# Reshaping an antibody interface against HypA

The starting design is an antibody Fv set against HypA, a hydrogenase maturation factor from Rhodothermus. Its loops reach across a stretch of the target's strands and onto a neighboring helix. Nothing here has been made or measured in a lab: the structures and the effects on binding are all predictions.

Target sequence: MHELSIARELVRLIEAEARRAGARRVRSARVVLGARSHVSAEILQFYVTHLLDPEGPAAGLVLTCERQPMRFRCGPCRIDYEPSETDWRCPRCGRIGELLETGDEVFLESLEIECAPQPNT

Starting design: VH: EVQLVESGGGLVQPGGSLRLSCAASGFTLSNYPIHWVRQAPGKGLEWVASIYPKYGATSYADSVKGRFTISADTSKNTAYLQMNSLRAEDTAVYYCARKMRGLPIFSGGRGPSDYWGQGTLVTVSS VL: DIQMTQSPSSLSASVGDRVTITCRASQSIGGRLAWYQQKPGKAPKLLIYSAAFLDSGVPSRFSGSRSGTDFTLTISSLQPEDFATYYCQQGLRIMKLTFGQGTKVEIK

In silico complex, binder last:
């Protein structure tokens, strides 16, 4: 249940931030999905939708998932490259470059929140 | 319990060499980016070097490139910083730190540095 | 590379004061910024990650916010244990860290 455990953590973060911000509505959430995370965007969306409090401000939010591949940068060769599944070496010089993206992360990038108008005190 | 313990600091002359160790317990070192961050007396934090042992990936600050080498021994769950050609400006407390990876949504090294060692002092003077 | 410009470099404040510390990134980093607290002789301690999320056990008087490349740490009512140095750190790069210069919060 890889997607289920991730969805539980995403829902927890979304609802906690909505409470902290005093949100009337959470319109959307943007999630970055690593291409190597083995997480289905469709399954993740399904679990997030069903785990959100149906009476809460985040009910019905639009979840956007953006895929992010693994990437390295080879300084000497001045290229960025996507390695093979088991070989992280630069295709030009054979050295291991700087890791830019692991491609195995799933993280909440941003929320779009509507708050109630601030009371005039 | 997650712990990082630095060792190997001491007094060394300019041009000398020193090897720092960062012994990890409570987690598998190879699954996390490990960073060396230093702080000169009365100064701010300065990143020195990083390793992600699983991928064999390393990165260095410009101020230490060619002089310092970061490595890891996964069988000992320990990271190392080999410091050569030491200069007076390398005098600092050296911390090792781990990037957060406890939750699925921050795995892969984008999380903050949530665990730090206590630091080990390196003094470079004549 | 990404530069982090933190201000002020120091400030004096009394218990109960509202304290605001800012950090500016030289380019877009999204919300990928952390705030740390460091007390003399101690390692830094994480306060805030992803610009606005409090680490576990951090008091609710701490908050973070973002406007573009400008980030703010706020302490709503300063407590005696909050006198420390605060650092921002960009989290855009996995293998390269950049810290702000630090802000020392001193007792008035």

Residues are numbered sequentially along each chain, not by an antibody scheme. Heavy Y52 and Y55 in CDR-H2 gather around target L99 with light M95, while light K96 pairs with target E98. In CDR-H3, heavy L103 and I105 lean on the helix, and heavy R110 forms salt bridges with target E101 and E105. Light R32 lies against target F107 and pairs with target E109.

Each mutant is built on the best design so far, called the template, and compared with it.

## Light F53->K

Computed binding holds steady, and the template stays. The CDR-L2 phenylalanine rests on target E17, whereas lysine forms a salt bridge with target E9 and sits near the positive target R12. Attraction and repulsion may cancel.

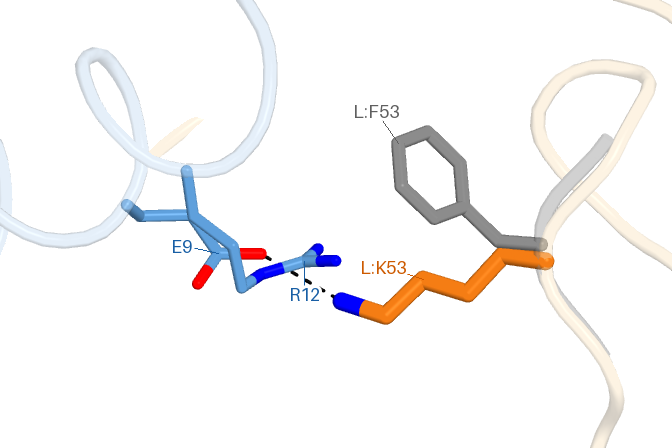
Light F53->K beside target E9 and R12, with the old binder overlaid on the new pose, the old side chain gray, the new one orange and target residues blue. Each close-up shows one of several predicted models, with close polar atoms joined by dashes; the description keeps to bonds found in a majority of the models.

## Heavy S59->F + heavy G108->S + light A52->V

This mutant leaves computed binding about level and is set aside. Heavy F59 turns a faint touch on target E98 into packing, but heavy S108 finds no lasting partner, and light V52 loses the backbone hydrogen bond to target R20. Heavy R101 takes over the salt bridges of heavy R110.

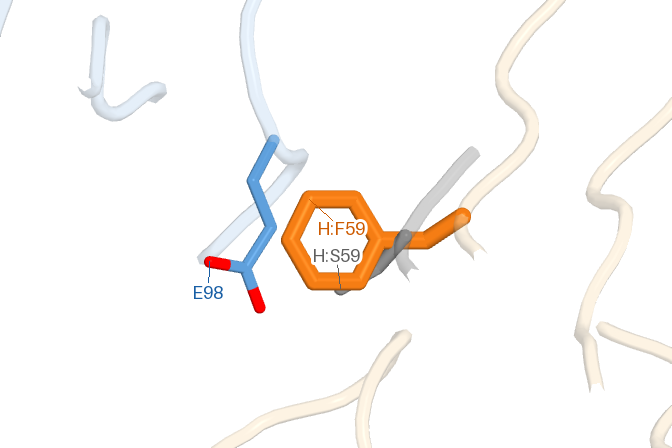
Heavy S59->F next to target E98.

## Heavy S107->E

There is no real change in computed binding, so serine stays. Both side chains only graze target D104 and E105, which may be why an added negative charge is tolerated near these acids.

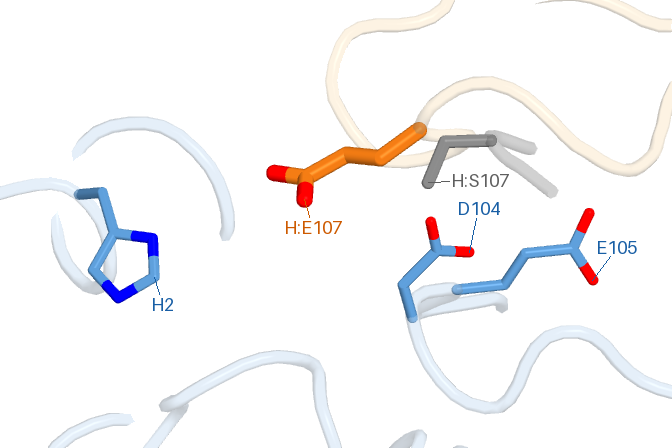
Heavy S107->E with target H2, D104 and E105.

## Heavy Y55->I + heavy P104->W + light M95->L

Computed binding is much the same, and the template stands. Heavy I55 keeps target W88 and L99 while trading M70 for F72, and light L95 covers target L99 as methionine does. These greasy contacts seem to accept different shapes. Heavy W104 loses proline's faint contacts and makes no firm ones.

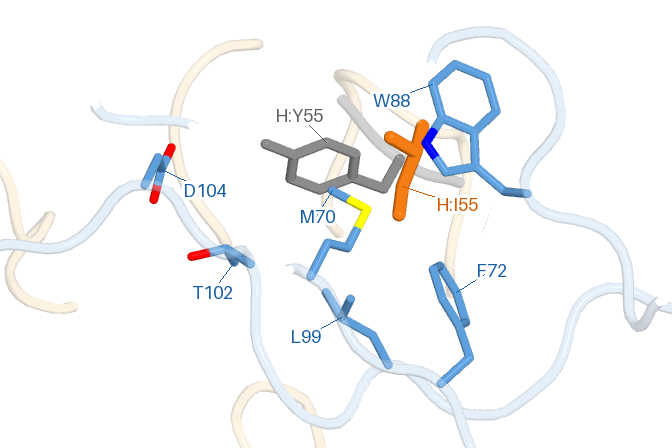
Heavy Y55->I among target M70, F72, W88 and L99.

## Light A52->S

The mutation hardly moves computed binding and is dropped. Both residues hydrogen-bond to target R20 through the backbone, so the added hydroxyl appears to offer little.

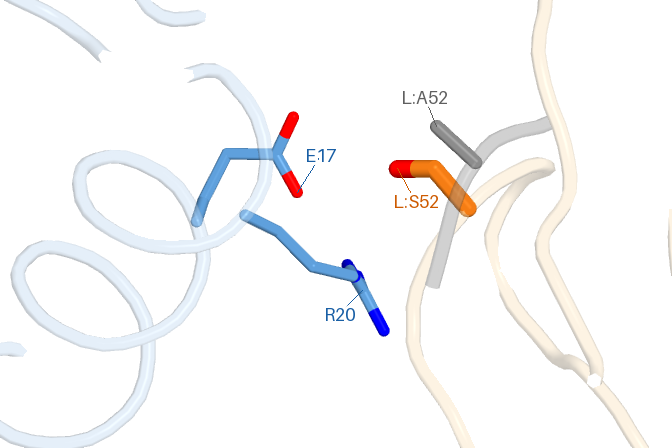
Light A52->S near target E17 and R20.

## Heavy L103->A + light I94->V + light M95->S

Together these leave computed binding about where it was, and none is kept. In CDR-L3, light V94 spreads across target L99 through T102, where isoleucine meets only E101. Light S95 exchanges packing on target L99 for a hydrogen bond to target E98. Heavy A103 loses leucine's contact with target E9, so gains in one loop may offset a loss in another.

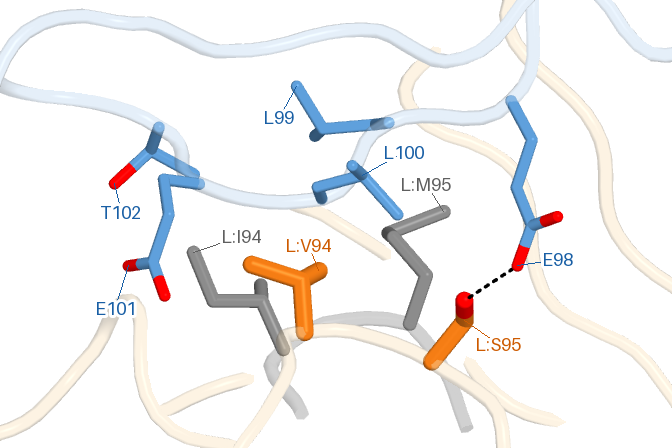
Light I94->V + light M95->S along target E98 through T102.

## Light Y49->R

Computed binding stays flat, leaving the template as it is. This framework tyrosine just brushes target L13, and arginine brings a like charge near target R12. Heavy F106 gains packing on target L13, perhaps compensating.

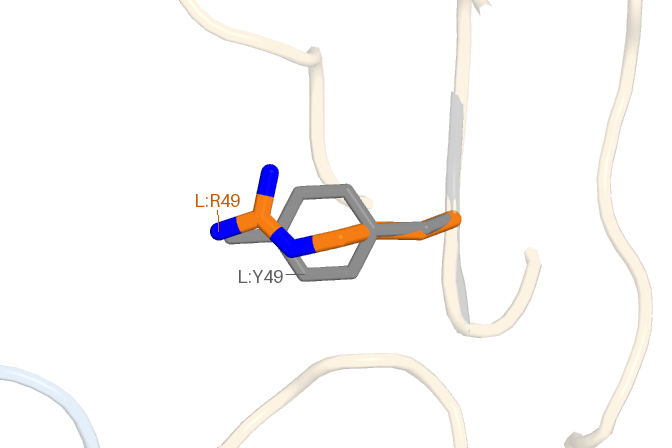
Light Y49->R, with the old binder overlaid on the new pose and no target residue near enough to draw.

## Light I94->M

Computed binding goes up, and this mutant becomes the template. Isoleucine lies against the charged target E101, while the longer, flexible methionine reaches target L99 and T102, plausibly a better home for a nonpolar side chain. Heavy R101 also engages target E105 as heavy R110 gives up its salt bridges, so the benefit may not be purely local.

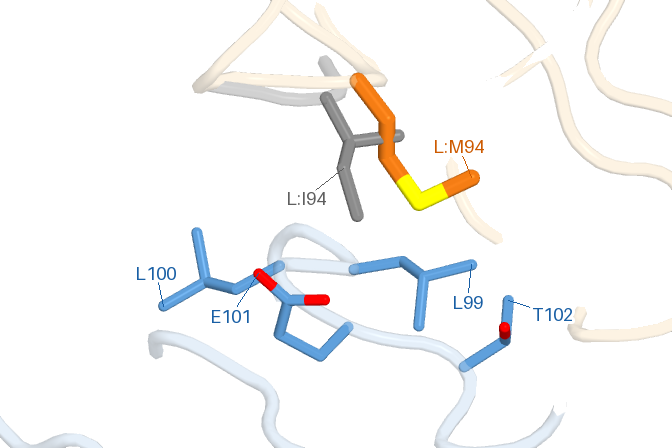
Light I94->M beside target L99, L100, E101 and T102.

## Heavy Y52->R + heavy A57->S

Computed binding goes down sharply, and the pair is discarded. Heavy Y52 covers target L99 and T102, but arginine pairs with target E109 in a shifted pose. Heavy S57 loses alanine's glancing contacts, and heavy Y55 leaves target M70 and L99. The new salt bridge apparently cannot repay the lost CDR-H2 packing, though neither mutation is tried alone.

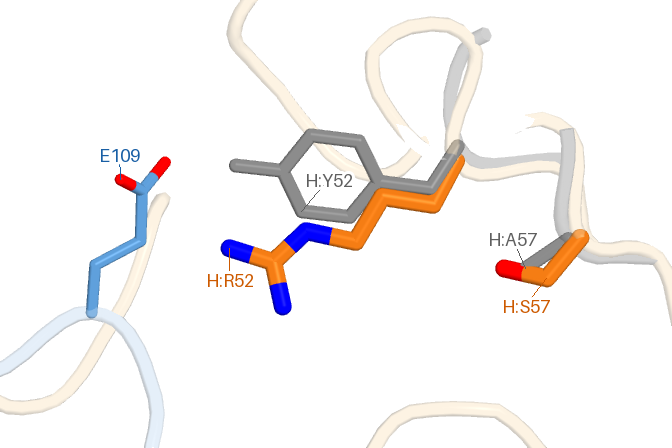
Heavy Y52->R + heavy A57->S with target E109, the old binder overlaid on the new pose.

## Light F53->L

With leucine, computed binding goes down, so phenylalanine stays. In this template the ring rests on target L108, whereas leucine makes no stable contact and the pose moves. Lysine's earlier neutral result may reflect its compensating salt bridge, or a template in which the ring has a different partner.

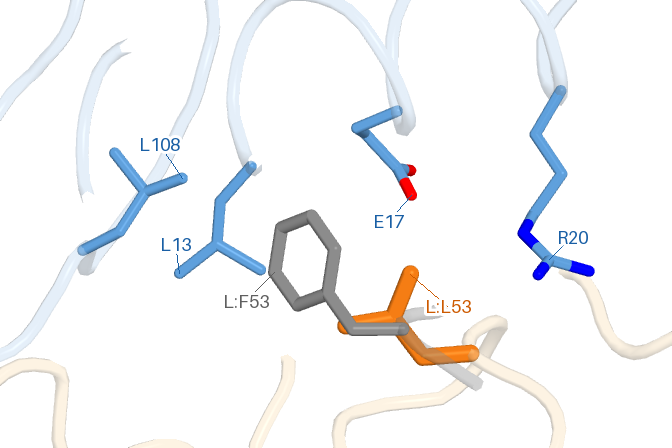
Light F53->L with target L13, E17, R20 and L108.

## Light R93->N

Computed binding goes down, and the template keeps its arginine. Asparagine preserves packing on target L100 and removes a like charge near target R73, but gives up a salt bridge to target E98. Light K96 also stops packing on that glutamate. Here the attraction seems worth more than relief from the repulsion.

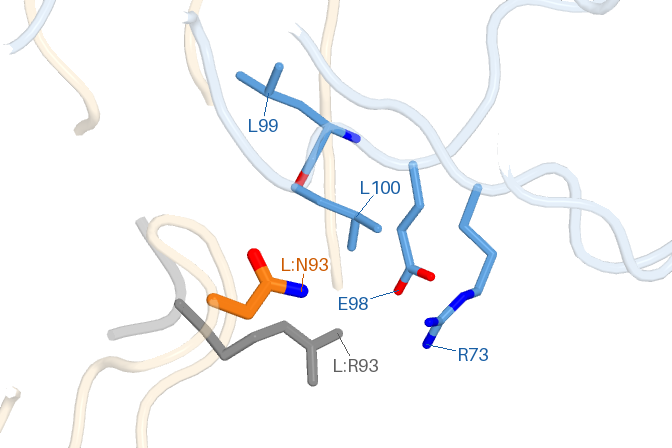
Light R93->N near target R73, E98, L99 and L100.

## Heavy A57->S + light G30->R

Computed binding goes up, and both mutations enter the template. Where alanine only skims the surface, heavy S57 hydrogen-bonds to the backbone of target G97 and L99. In CDR-L1, light R30 replaces an unengaged glycine and forms salt bridges with target E66 and E109, despite the nearby target R30. Either mutation could be responsible. The same serine makes no such bonds alongside heavy R52, suggesting that it depends on the pose.

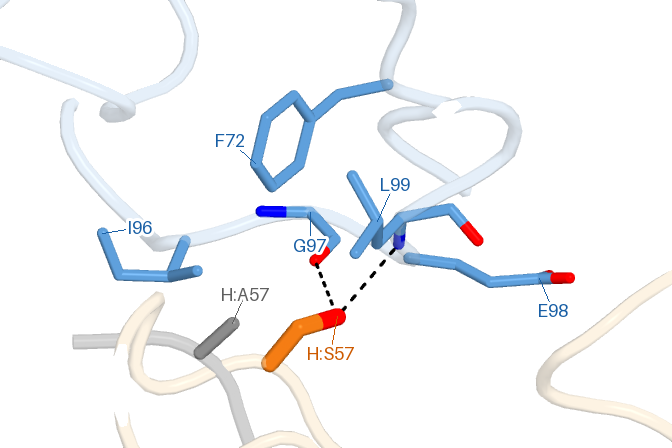
Heavy A57->S beside target F72 and I96 through L99.

## Light K96->R

Swapping one positive residue for another leaves computed binding essentially unchanged, and lysine remains. Arginine sits more snugly against target E98, which lysine now only grazes, but forms no salt bridge.

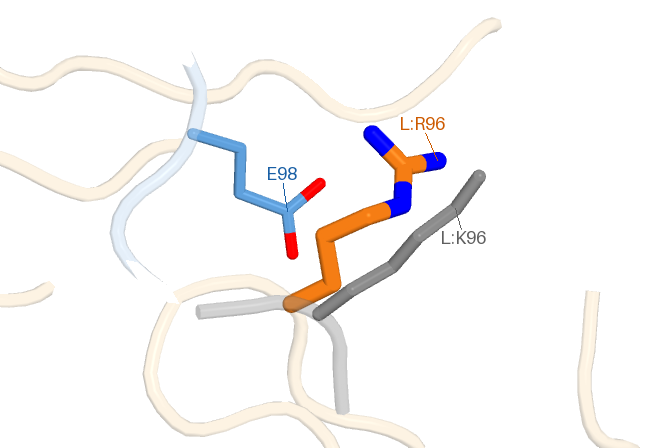
Light K96->R next to target E98.

## Heavy Y52->G + heavy S59->Y + light R93->T

Computed binding goes down steeply, and the template is retained. The mutations remove the heavy Y52 ring from target L99 and T102, add bulk at the unengaged heavy S59, and take away the light R93 charge that pairs with target E98. The mutant cannot be placed reliably on the target, so there are no new contacts to explain the drop.

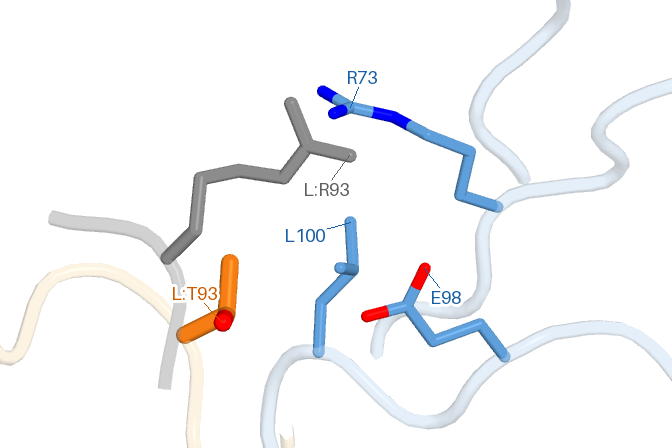
Light R93->T with target R73, E98 and L100.

## Light G31->N + light M94->V + light M95->S

Computed binding goes up, making this the template. Light N31 hydrogen-bonds to the backbone of target L108, where glycine has no steady partner. Light V94 keeps methionine's contact with target L99, trades T102 for L100 and E101, and bonds backbone to backbone with L100. Light S95 gives up packing on target E98 and L99, possibly making room for heavy S59, which now hydrogen-bonds to that glutamate.

Light V94 and S95 also appear in the earlier neutral mutant with heavy A103. Both the template and the third mutation differ, so the credit belongs to the set.

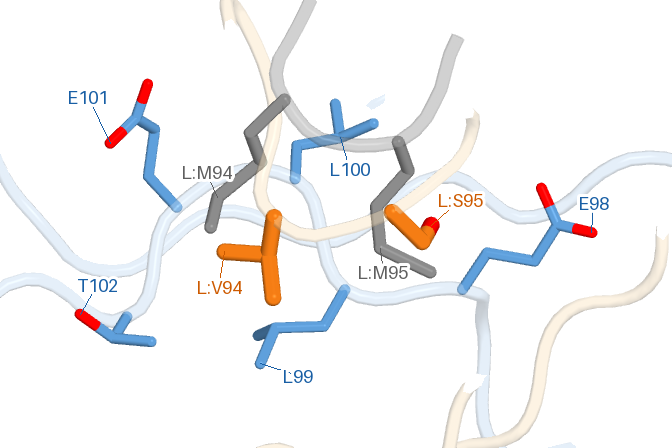
Light M94->V + light M95->S along target E98 through T102.

## Heavy L103->A + heavy S107->A

With these alanines computed binding goes down, and neither is kept. Heavy L103 now nestles against target L10 and V106 and shares a backbone hydrogen bond with the latter. Alanine loses all of this, and heavy P104 and I105 lose helix contacts too. Heavy position 107 has no firm contact either way, making the leucine the likelier cause. It has less to lose in the earlier neutral mutant, where its partner is just target E9.

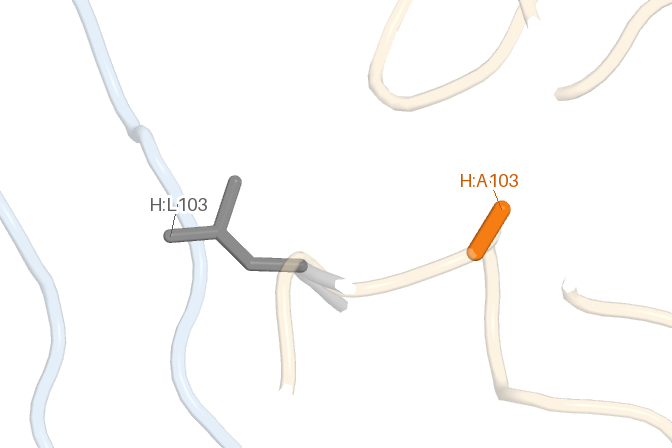
Heavy L103->A, with the old binder overlaid on the new pose and no target residue within drawing range.

## The resulting design

The best design carries heavy A57->S + light G30->R + light G31->N + light I94->V + light M95->S. Its computed binding is far above that of the start, and its predicted interface is confident.

Final design: VH: EVQLVESGGGLVQPGGSLRLSCAASGFTLSNYPIHWVRQAPGKGLEWVASIYPKYGSTSYADSVKGRFTISADTSKNTAYLQMNSLRAEDTAVYYCARKMRGLPIFSGGRGPSDYWGQGTLVTVSS VL: DIQMTQSPSSLSASVGDRVTITCRASQSIRNRLAWYQQKPGKAPKLLIYSAAFLDSGVPSRFSGSRSGTDFTLTISSLQPEDFATYYCQQGLRVSKLTFGQGTKVEIK

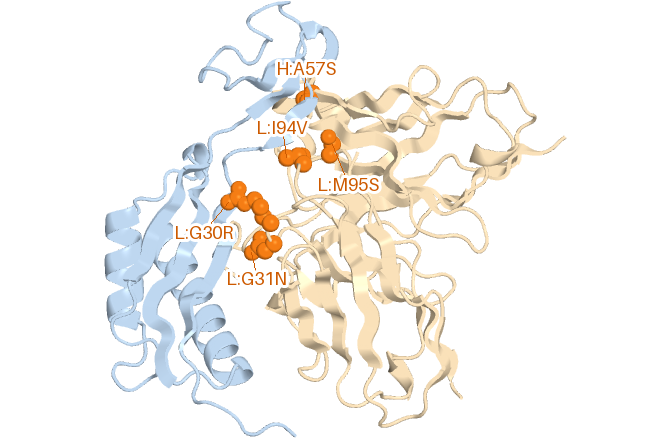
The whole final complex, with the target pale blue, the binder pale orange and side chains that differ from the start as orange spheres.

## What HypA wants from a binder

The predictions favor nonpolar packing around target L99, supplied by tyrosine at heavy 52 and methionine or, in suitable company, valine at light 94. Heavy 55 covers the patch around target W88 and seems less particular about hydrophobic shape. Where helix meets strand, the favored residues are leucine at heavy 103, against target L10 and V106, and phenylalanine at light 53, against target L13 and L108.

Around this packing, the favored combinations place small polar side chains at heavy 57 and light 31 to reach exposed target backbone. Arginines at heavy 101 and light 30 and 32 meet the target's glutamates. Arginine is also preferred over asparagine at light 93, although its salt bridge is absent from the final model.

The predictions argue against combinations that replace heavy Y52, and against trimming heavy L103 or light F53 once they are seated on hydrophobic partners. Adding charge at the margins, as at light 49 or heavy 107, brings no computed gain.